A nanobody against a dipteran farnesoic acid O-methyltransferase-like protein

The starting design was a nanobody of 112 residues that sat with its CDR2 and CDR3 loops against the strands and neighbouring loops of a farnesoic acid O-methyltransferase-like protein from Diptera. Both chains are numbered sequentially here, with no antibody numbering scheme.

The target, possibly one domain of the protein: MATAWISASVHGPYPPHMVPGGHDSDGTQIFVGRAHYAGDLLPAKVLPDKNAAYVAYGGQETLVEQVEVLVQRQLVWDTAVAGQVPLGAIVGGHTSDGEPLYIGRAHHEGSQTVGKVQCSHNCIYIPYGGAEVPVHTYEVLCER

The starting nanobody: EVQLVESGGGLVQAGGSLRLSCVASGIDIRRSALAWYRQPPGNERDWVATIFRGIRVYADSVKGRFTVSRDNAKNTLYLQMNSLEPEDTATYYCWDYYRDIWGQGTLVTVSS

This is the structural model for those sequences.
Amino acid sequence: MATAWISASVHGPYPPHMVPGGHDSDGTQIFVGRAHYAGDLLPAKVLPDKNAAYVAYGGQETLVEQVEVLVQRQLVWDTAVAGQVPLGAIVGGHTSDGEPLYIGRAHHEGSQTVGKVQCSHNCIYIPYGGAEVPVHTYEVLCER
Amino acid sequence: EVQLVESGGGLVQAGGSLRLSCVASGIDIRRSALAWYRQPPGNERDWVATIFRGIRVYADSVKGRFTVSRDNAKNTLYLQMNSLEPEDTATYYCWDYYRDIWGQGTLVTVSS
């Protein structure tokens, strides 16, 4: 089944079958999305219960209002380190210069947060606590 | 109950070596992504090294001096620290990615 990206406002309506990405530190469910920002297409943490979504860019966690949410049932999270991506990894975006960005998630301060895996930087970046946080052990969303 | 218990810290002269151990119980380290972090006095916790399968990765500040490894039979993660410098002074923690659990830490003090 092909991956589908469905346009949504953070205020809804949201499509059924959104891909779960983890949870915020307060337990709020995070779903996988992406958003255009500053010339990049960035993996995003989407929080429907908070009417919010966030991307990591330029050292900061940035609020976005318009996203695409990921829907598909045949995806898995695989562990990776140091900018590596497993076979089958989903490309979730790109930098303005055309470097692909993969969809990842990482544990951080009691959360499990969706972010962008940037191979050239050897890490995932997650939007958390107002910052763009690098993490070197993470999971990547992959097609089975 | 899942636990990580660090040991092997202590006082060492600059240029010296220490080996830290992290004994895991309640989890199988063969299937875990495991990391060492350190927290210098008065500072935030910094990533040091990660081991996952046969892949070992290090922070730039410790490359060539520190080696992460594991003994699957003993369910133990190790950090071999060589050519220690005073800036390596910190409490060292092990971390299991899948369960997001930390050990209690072991203090390393490097004197000049």

All the structures and outcomes here were computed, and remain plausible predictions that no measurement has checked.

From the binder's CDR2, F52 lay against target T79 and V81, V57 met target A82, and T50 hydrogen-bonded to target T137. Framework residue W47 rested on target H136. From CDR3, Y97 reached target R105, H107 and the stretch from T137 to E139, while D100 leaned on target H107. Each variant was compared with the best design up to that point, which I will call the parent sequence. Changes always refer to the binder.

We begin with Y97Q. The tyrosine lay against target H107, T137, Y138 and E139. Its side chain hydrogen-bonded to E139 and the R105 backbone, and its own backbone bonded to H107. The predicted loss was large, and the model could not place the binder reliably. Glutamine can form hydrogen bonds, but probably could not replace the broad ring that spanned these residues.

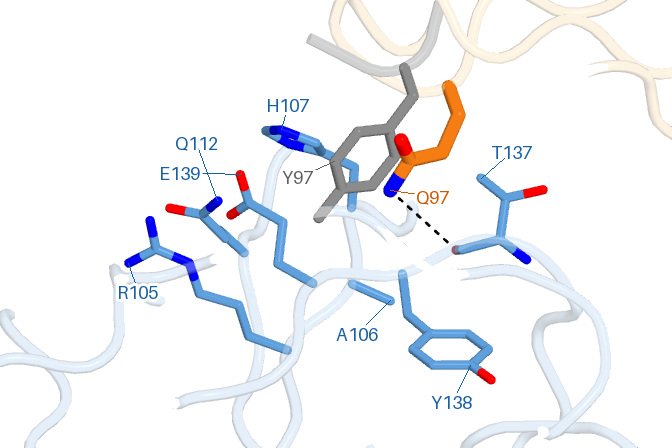
Y97Q near target R105, H107 and T137 to E139, with the old side chain gray, the new one orange and the target's residues blue. Each close-up shows one of several predicted models, with close polar atoms joined by dashes; the text counts only contacts that most of the models share.

The next variant was Y97R+Y98V+D100E, all in CDR3. Alongside the contacts of Y97, Y98 grazed target H107 and D100 rested against it. Predicted affinity decreased sharply, and no dependable binding mode emerged. Removing the tyrosine at 97 may have been enough, although these three changes cannot be separated.

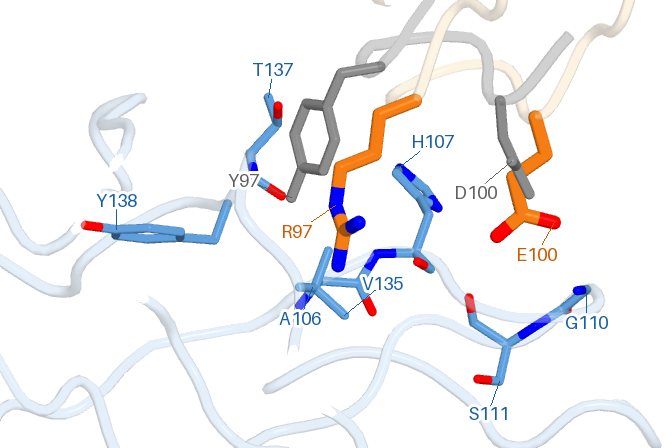
Y97R and D100E, laid onto the parent's pose, near target H107, T137 and Y138.

W95Q replaced a CDR3 tryptophan that only brushed target H107 and T137. It came out far behind in the prediction, with the binder's position uncertain. Such light contacts do not explain so large an effect; the tryptophan may have supported the shape of the loop.

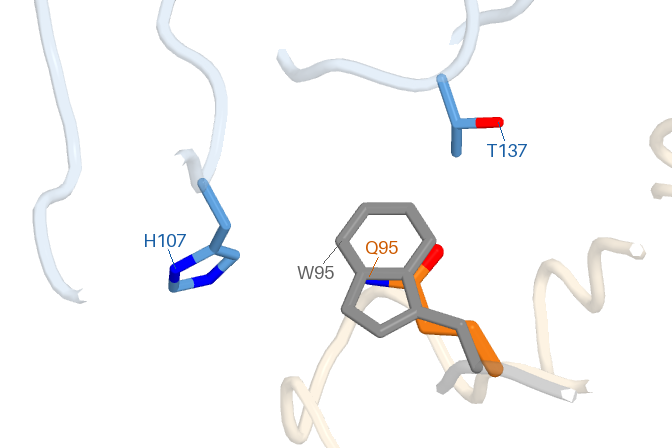
W95Q beside target H107 and T137.

In CDR2, V57A shortened a side chain that sat against target A82. The modelled interface improved. Alanine only skimmed A82, while binder I55 gained a contact with target Q84, so the smaller residue perhaps let the loop settle more comfortably. V57A entered the parent sequence.

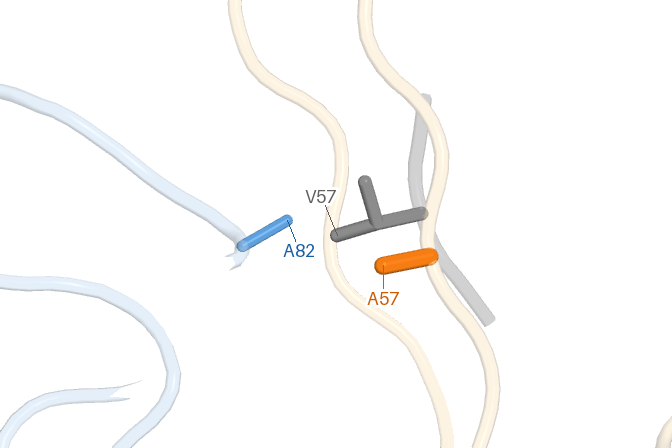
V57A beside target A82.

Y97F removed just the hydroxyl from the tyrosine, which in this parent kept its earlier contacts and also touched target A106. The result was a large predicted loss, with no trustworthy placement. The ring alone was evidently insufficient, most likely because the hydroxyl supplied the hydrogen bonds to target E139 and the R105 backbone.

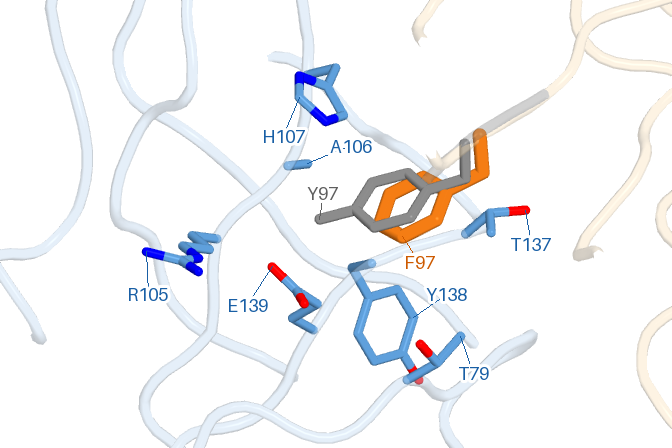
Y97F among target R105, A106, H107 and T137 to E139.

F52E put a carboxylate in place of the CDR2 ring that covered target T79 and V81. The modelled interface deteriorated severely, leaving the arrangement of the chains unresolved. A charge pressed against these methyl groups would probably give up water without finding a partner in return.

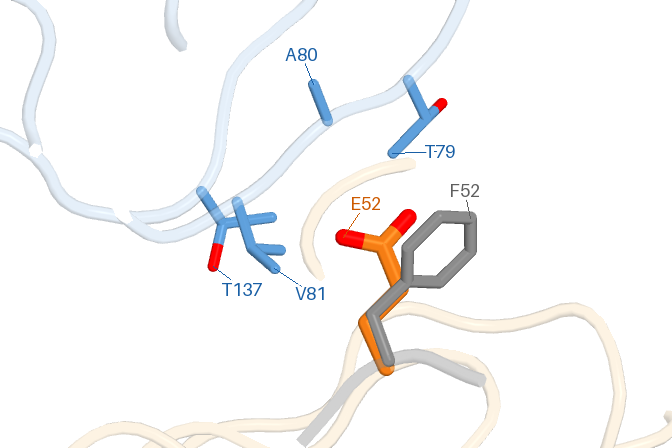
F52E, laid onto the parent's pose, near target T79, A80 and V81.

Then came T50M+I55G+Y98H. In the parent, T50 touched target V81 and hydrogen-bonded to T137, I55 met target V81 and Q84, and Y98 lay against target T79 and hydrogen-bonded to it. This variant fell far behind in the prediction and had no reliable pose. Methionine lacks the threonine hydroxyl and glycine has no side chain to offer, but no single change can be blamed.

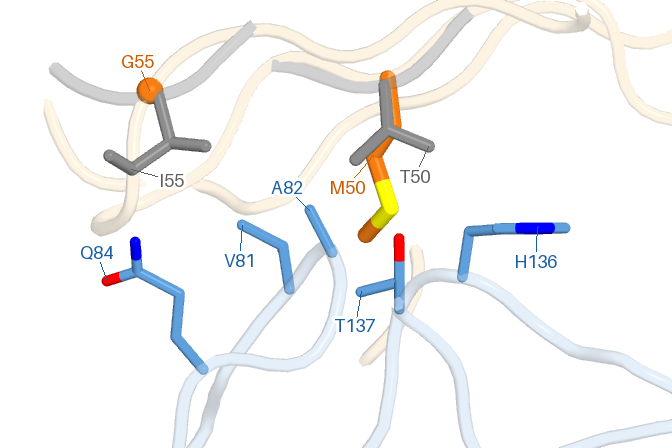
T50M and I55G, laid onto the parent's pose, near target V81, Q84 and T137.

T50Q offered a longer polar side chain where threonine contacted target V81 and bonded to T137. Predicted affinity decreased. Yet glutamine kept both interactions, touched target H136 and bonded to its backbone, and binder R53 gained a salt bridge to target D78 and a hydrogen bond to the T79 backbone. These contacts do not account for the loss, though the longer chain may have fitted awkwardly.

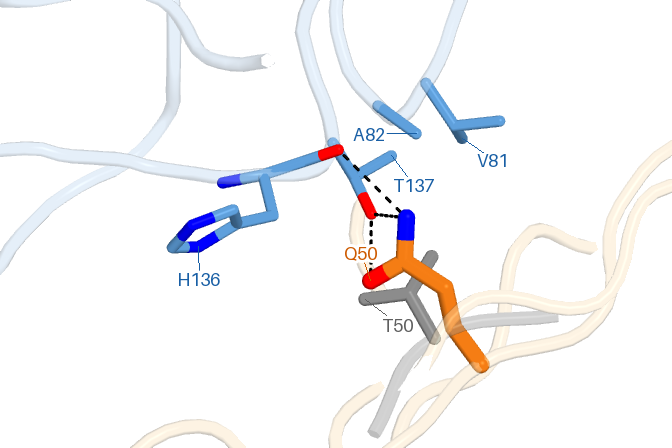
T50Q near target V81, H136 and T137.

A57F placed a ring where alanine had only skimmed target A82. There was a predicted loss. Phenylalanine reached target V81, A82 and Q84, but binder I55 lost its hold on V81 and Q84, and Y97 lost target A106. The ring seems to have displaced its neighbour, which fits the earlier preference for alanine over valine.

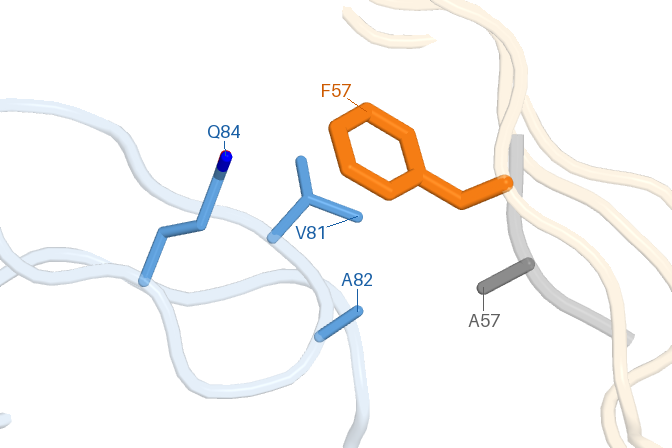
A57F near target V81, A82 and Q84.

Y98Q exchanged the CDR3 tyrosine that lay against target T79 and hydrogen-bonded to it. Predicted affinity increased. Glutamine kept the hydrogen bond without the close packing, suggesting that a slimmer polar group was sufficient here, although the contacts leave its advantage unexplained. Y98Q joined V57A in the parent sequence.

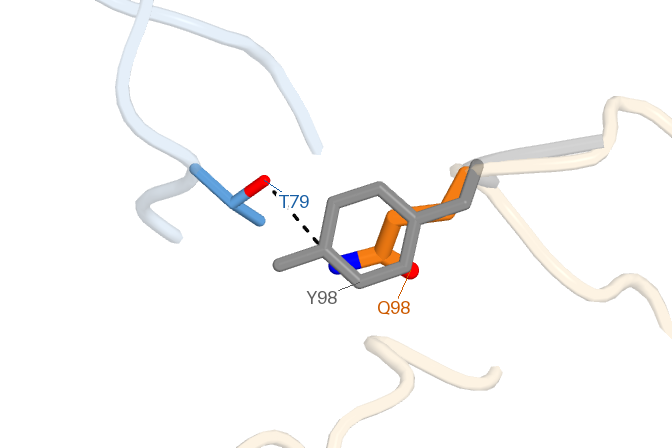
Y98Q beside target T79.

Y97H tried a smaller, polar ring in place of the tyrosine that spanned target R105 to H107 and T137 to E139. It came out behind in the prediction. Histidine still lay against T137 and Y138 and bonded to the T137 backbone, but the links to R105, A106, H107 and E139 were gone. It was probably too short to bridge both stretches of the target.

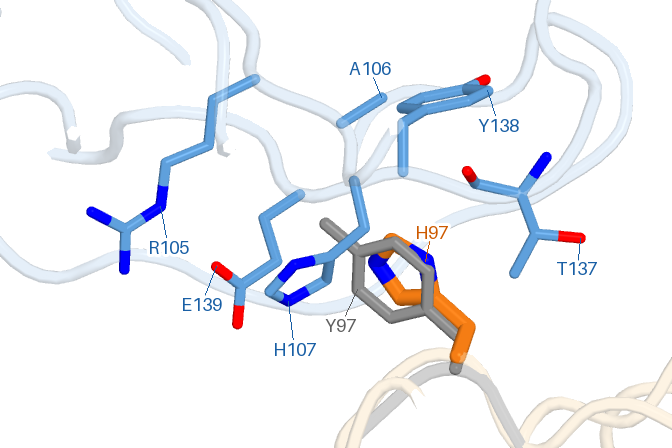
Y97H among target R105, A106, H107 and T137 to E139.

F52I+G54E+R99Y combined two CDR2 changes with one in CDR3. F52 covered target T79 and V81, whereas G54 and R99 had no persistent contact with the target. This brought a predicted gain. Isoleucine met T79, V81 and now A80, while E54 and Y99 remained without steady partners. Binder A33 gained a contact with target T79, T50 packed against T137, and R53 formed a salt bridge to D78. Meanwhile, binder I55 loosened from target V81 and Q84, and Y97 from A106. A compact hydrophobic residue at 52 may have let the strand approach more closely, but no variant isolated that change. All three were carried forward.

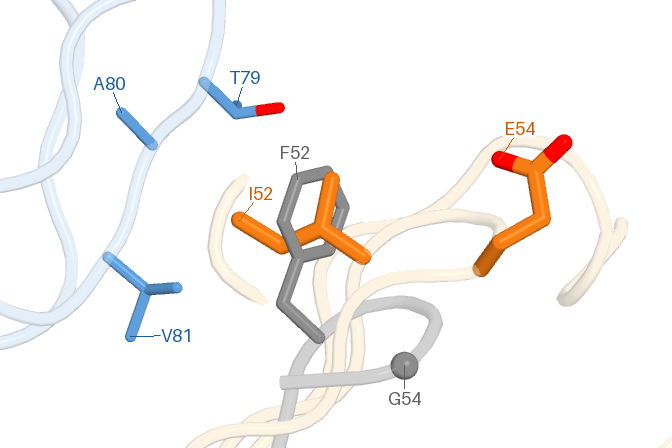
F52I and G54E, with target T79, A80 and V81.

In A35T+T50N+D100A, the CDR1 alanine had grazed target T137, T50 had touched V81 and both touched and bonded to T137, and D100 had leaned on H107. Predicted affinity decreased steeply, and the model found no convincing docking. Altering two residues beside T137 may have disturbed the fit there, though the lost aspartate could also have contributed.

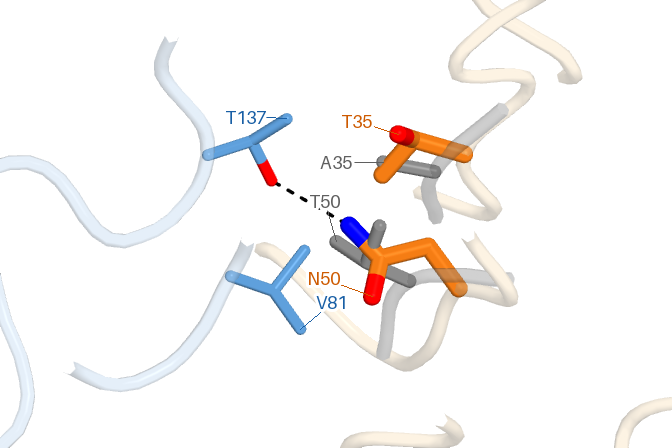
T50N and A35T near target V81 and T137.

T50I kept the branched shape of the threonine lying against target V81 and T137, but swapped its hydroxyl for an ethyl group. The predicted loss was large, and the binder's placement became uncertain. Isoleucine cannot make the side-chain hydrogen bond to T137. Together with the milder loss for glutamine, which kept that bond, this suggested a need for both polarity and small size.

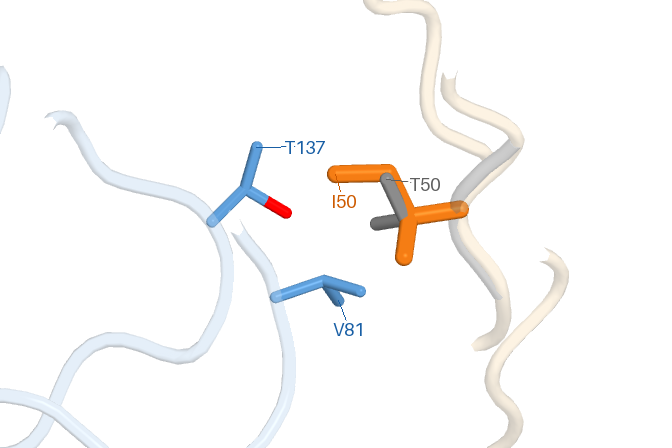
T50I, laid onto the parent's pose, near target V81 and T137.

I55K+W95Y+Y97E changed an isoleucine that by now only brushed target V81 and Q84, a tryptophan that now rested on H107 and T137, and the tyrosine bonded to R105, H107 and E139. The modelled interface deteriorated greatly, and no credible pose remained. Glutamate at 97 would lack the ring and might repel target E139, but the other changes could share the responsibility.

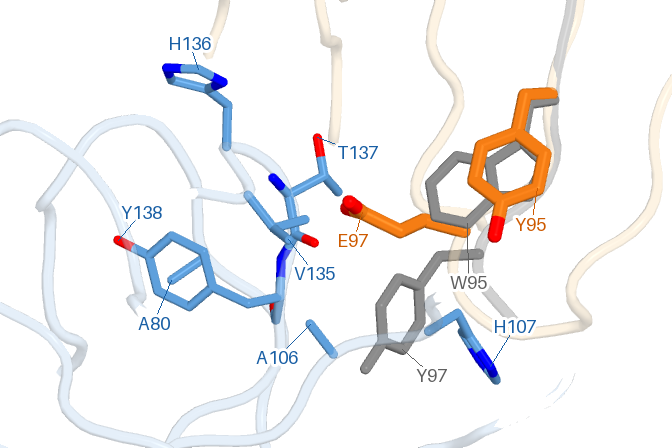
Y97E and W95Y, laid onto the parent's pose, near target H107, T137 and Y138.

The best design overall was therefore F52I+G54E+V57A+Y98Q+R99Y. It came out far ahead of the start in the prediction, and its interface was modelled with confidence.

Its sequence: EVQLVESGGGLVQAGGSLRLSCVASGIDIRRSALAWYRQPPGNERDWVATIIREIRAYADSVKGRFTVSRDNAKNTLYLQMNSLEPEDTATYYCWDYQYDIWGQGTLVTVSS

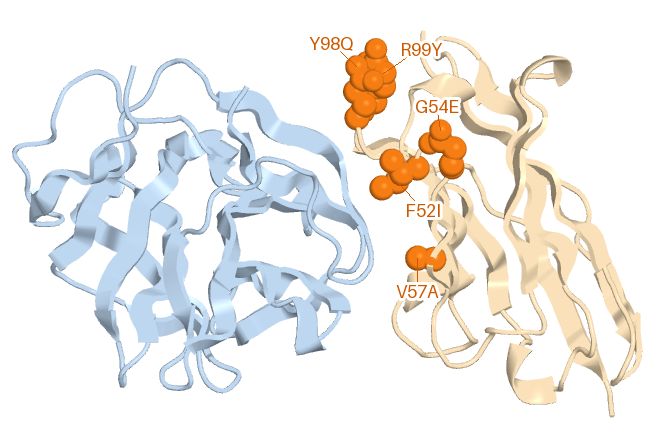
The whole final complex, with the target pale blue, the binder pale orange and the side chains that differ from the start as orange spheres.

So what did this target want from a binder? Above all, the predictions favored tyrosine at binder position 97, its ring against target H107 and T137 to E139 and its hydroxyl within reach of E139 and the R105 backbone. They also favored tryptophan at 95 and a small, hydrogen-bonding threonine at 50, both beside target T137. Binder W47 against target V81 and H136, and D100 against H107, flanked this core, though neither was tested alone.

Along target T79 to A82, the predictions favored modest side chains: alanine at binder 57, glutamine at 98, and a hydrophobic residue at 52, where isoleucine arrived as part of a combination. Binder A33 against target T79 and the salt bridge from R53 to target D78 completed that edge. The changes they disfavored were every tested replacement of Y97 or T50, loss of the tryptophan at 95, a negative charge at 52 and bulk at 57, even when a larger side chain touched more of the target.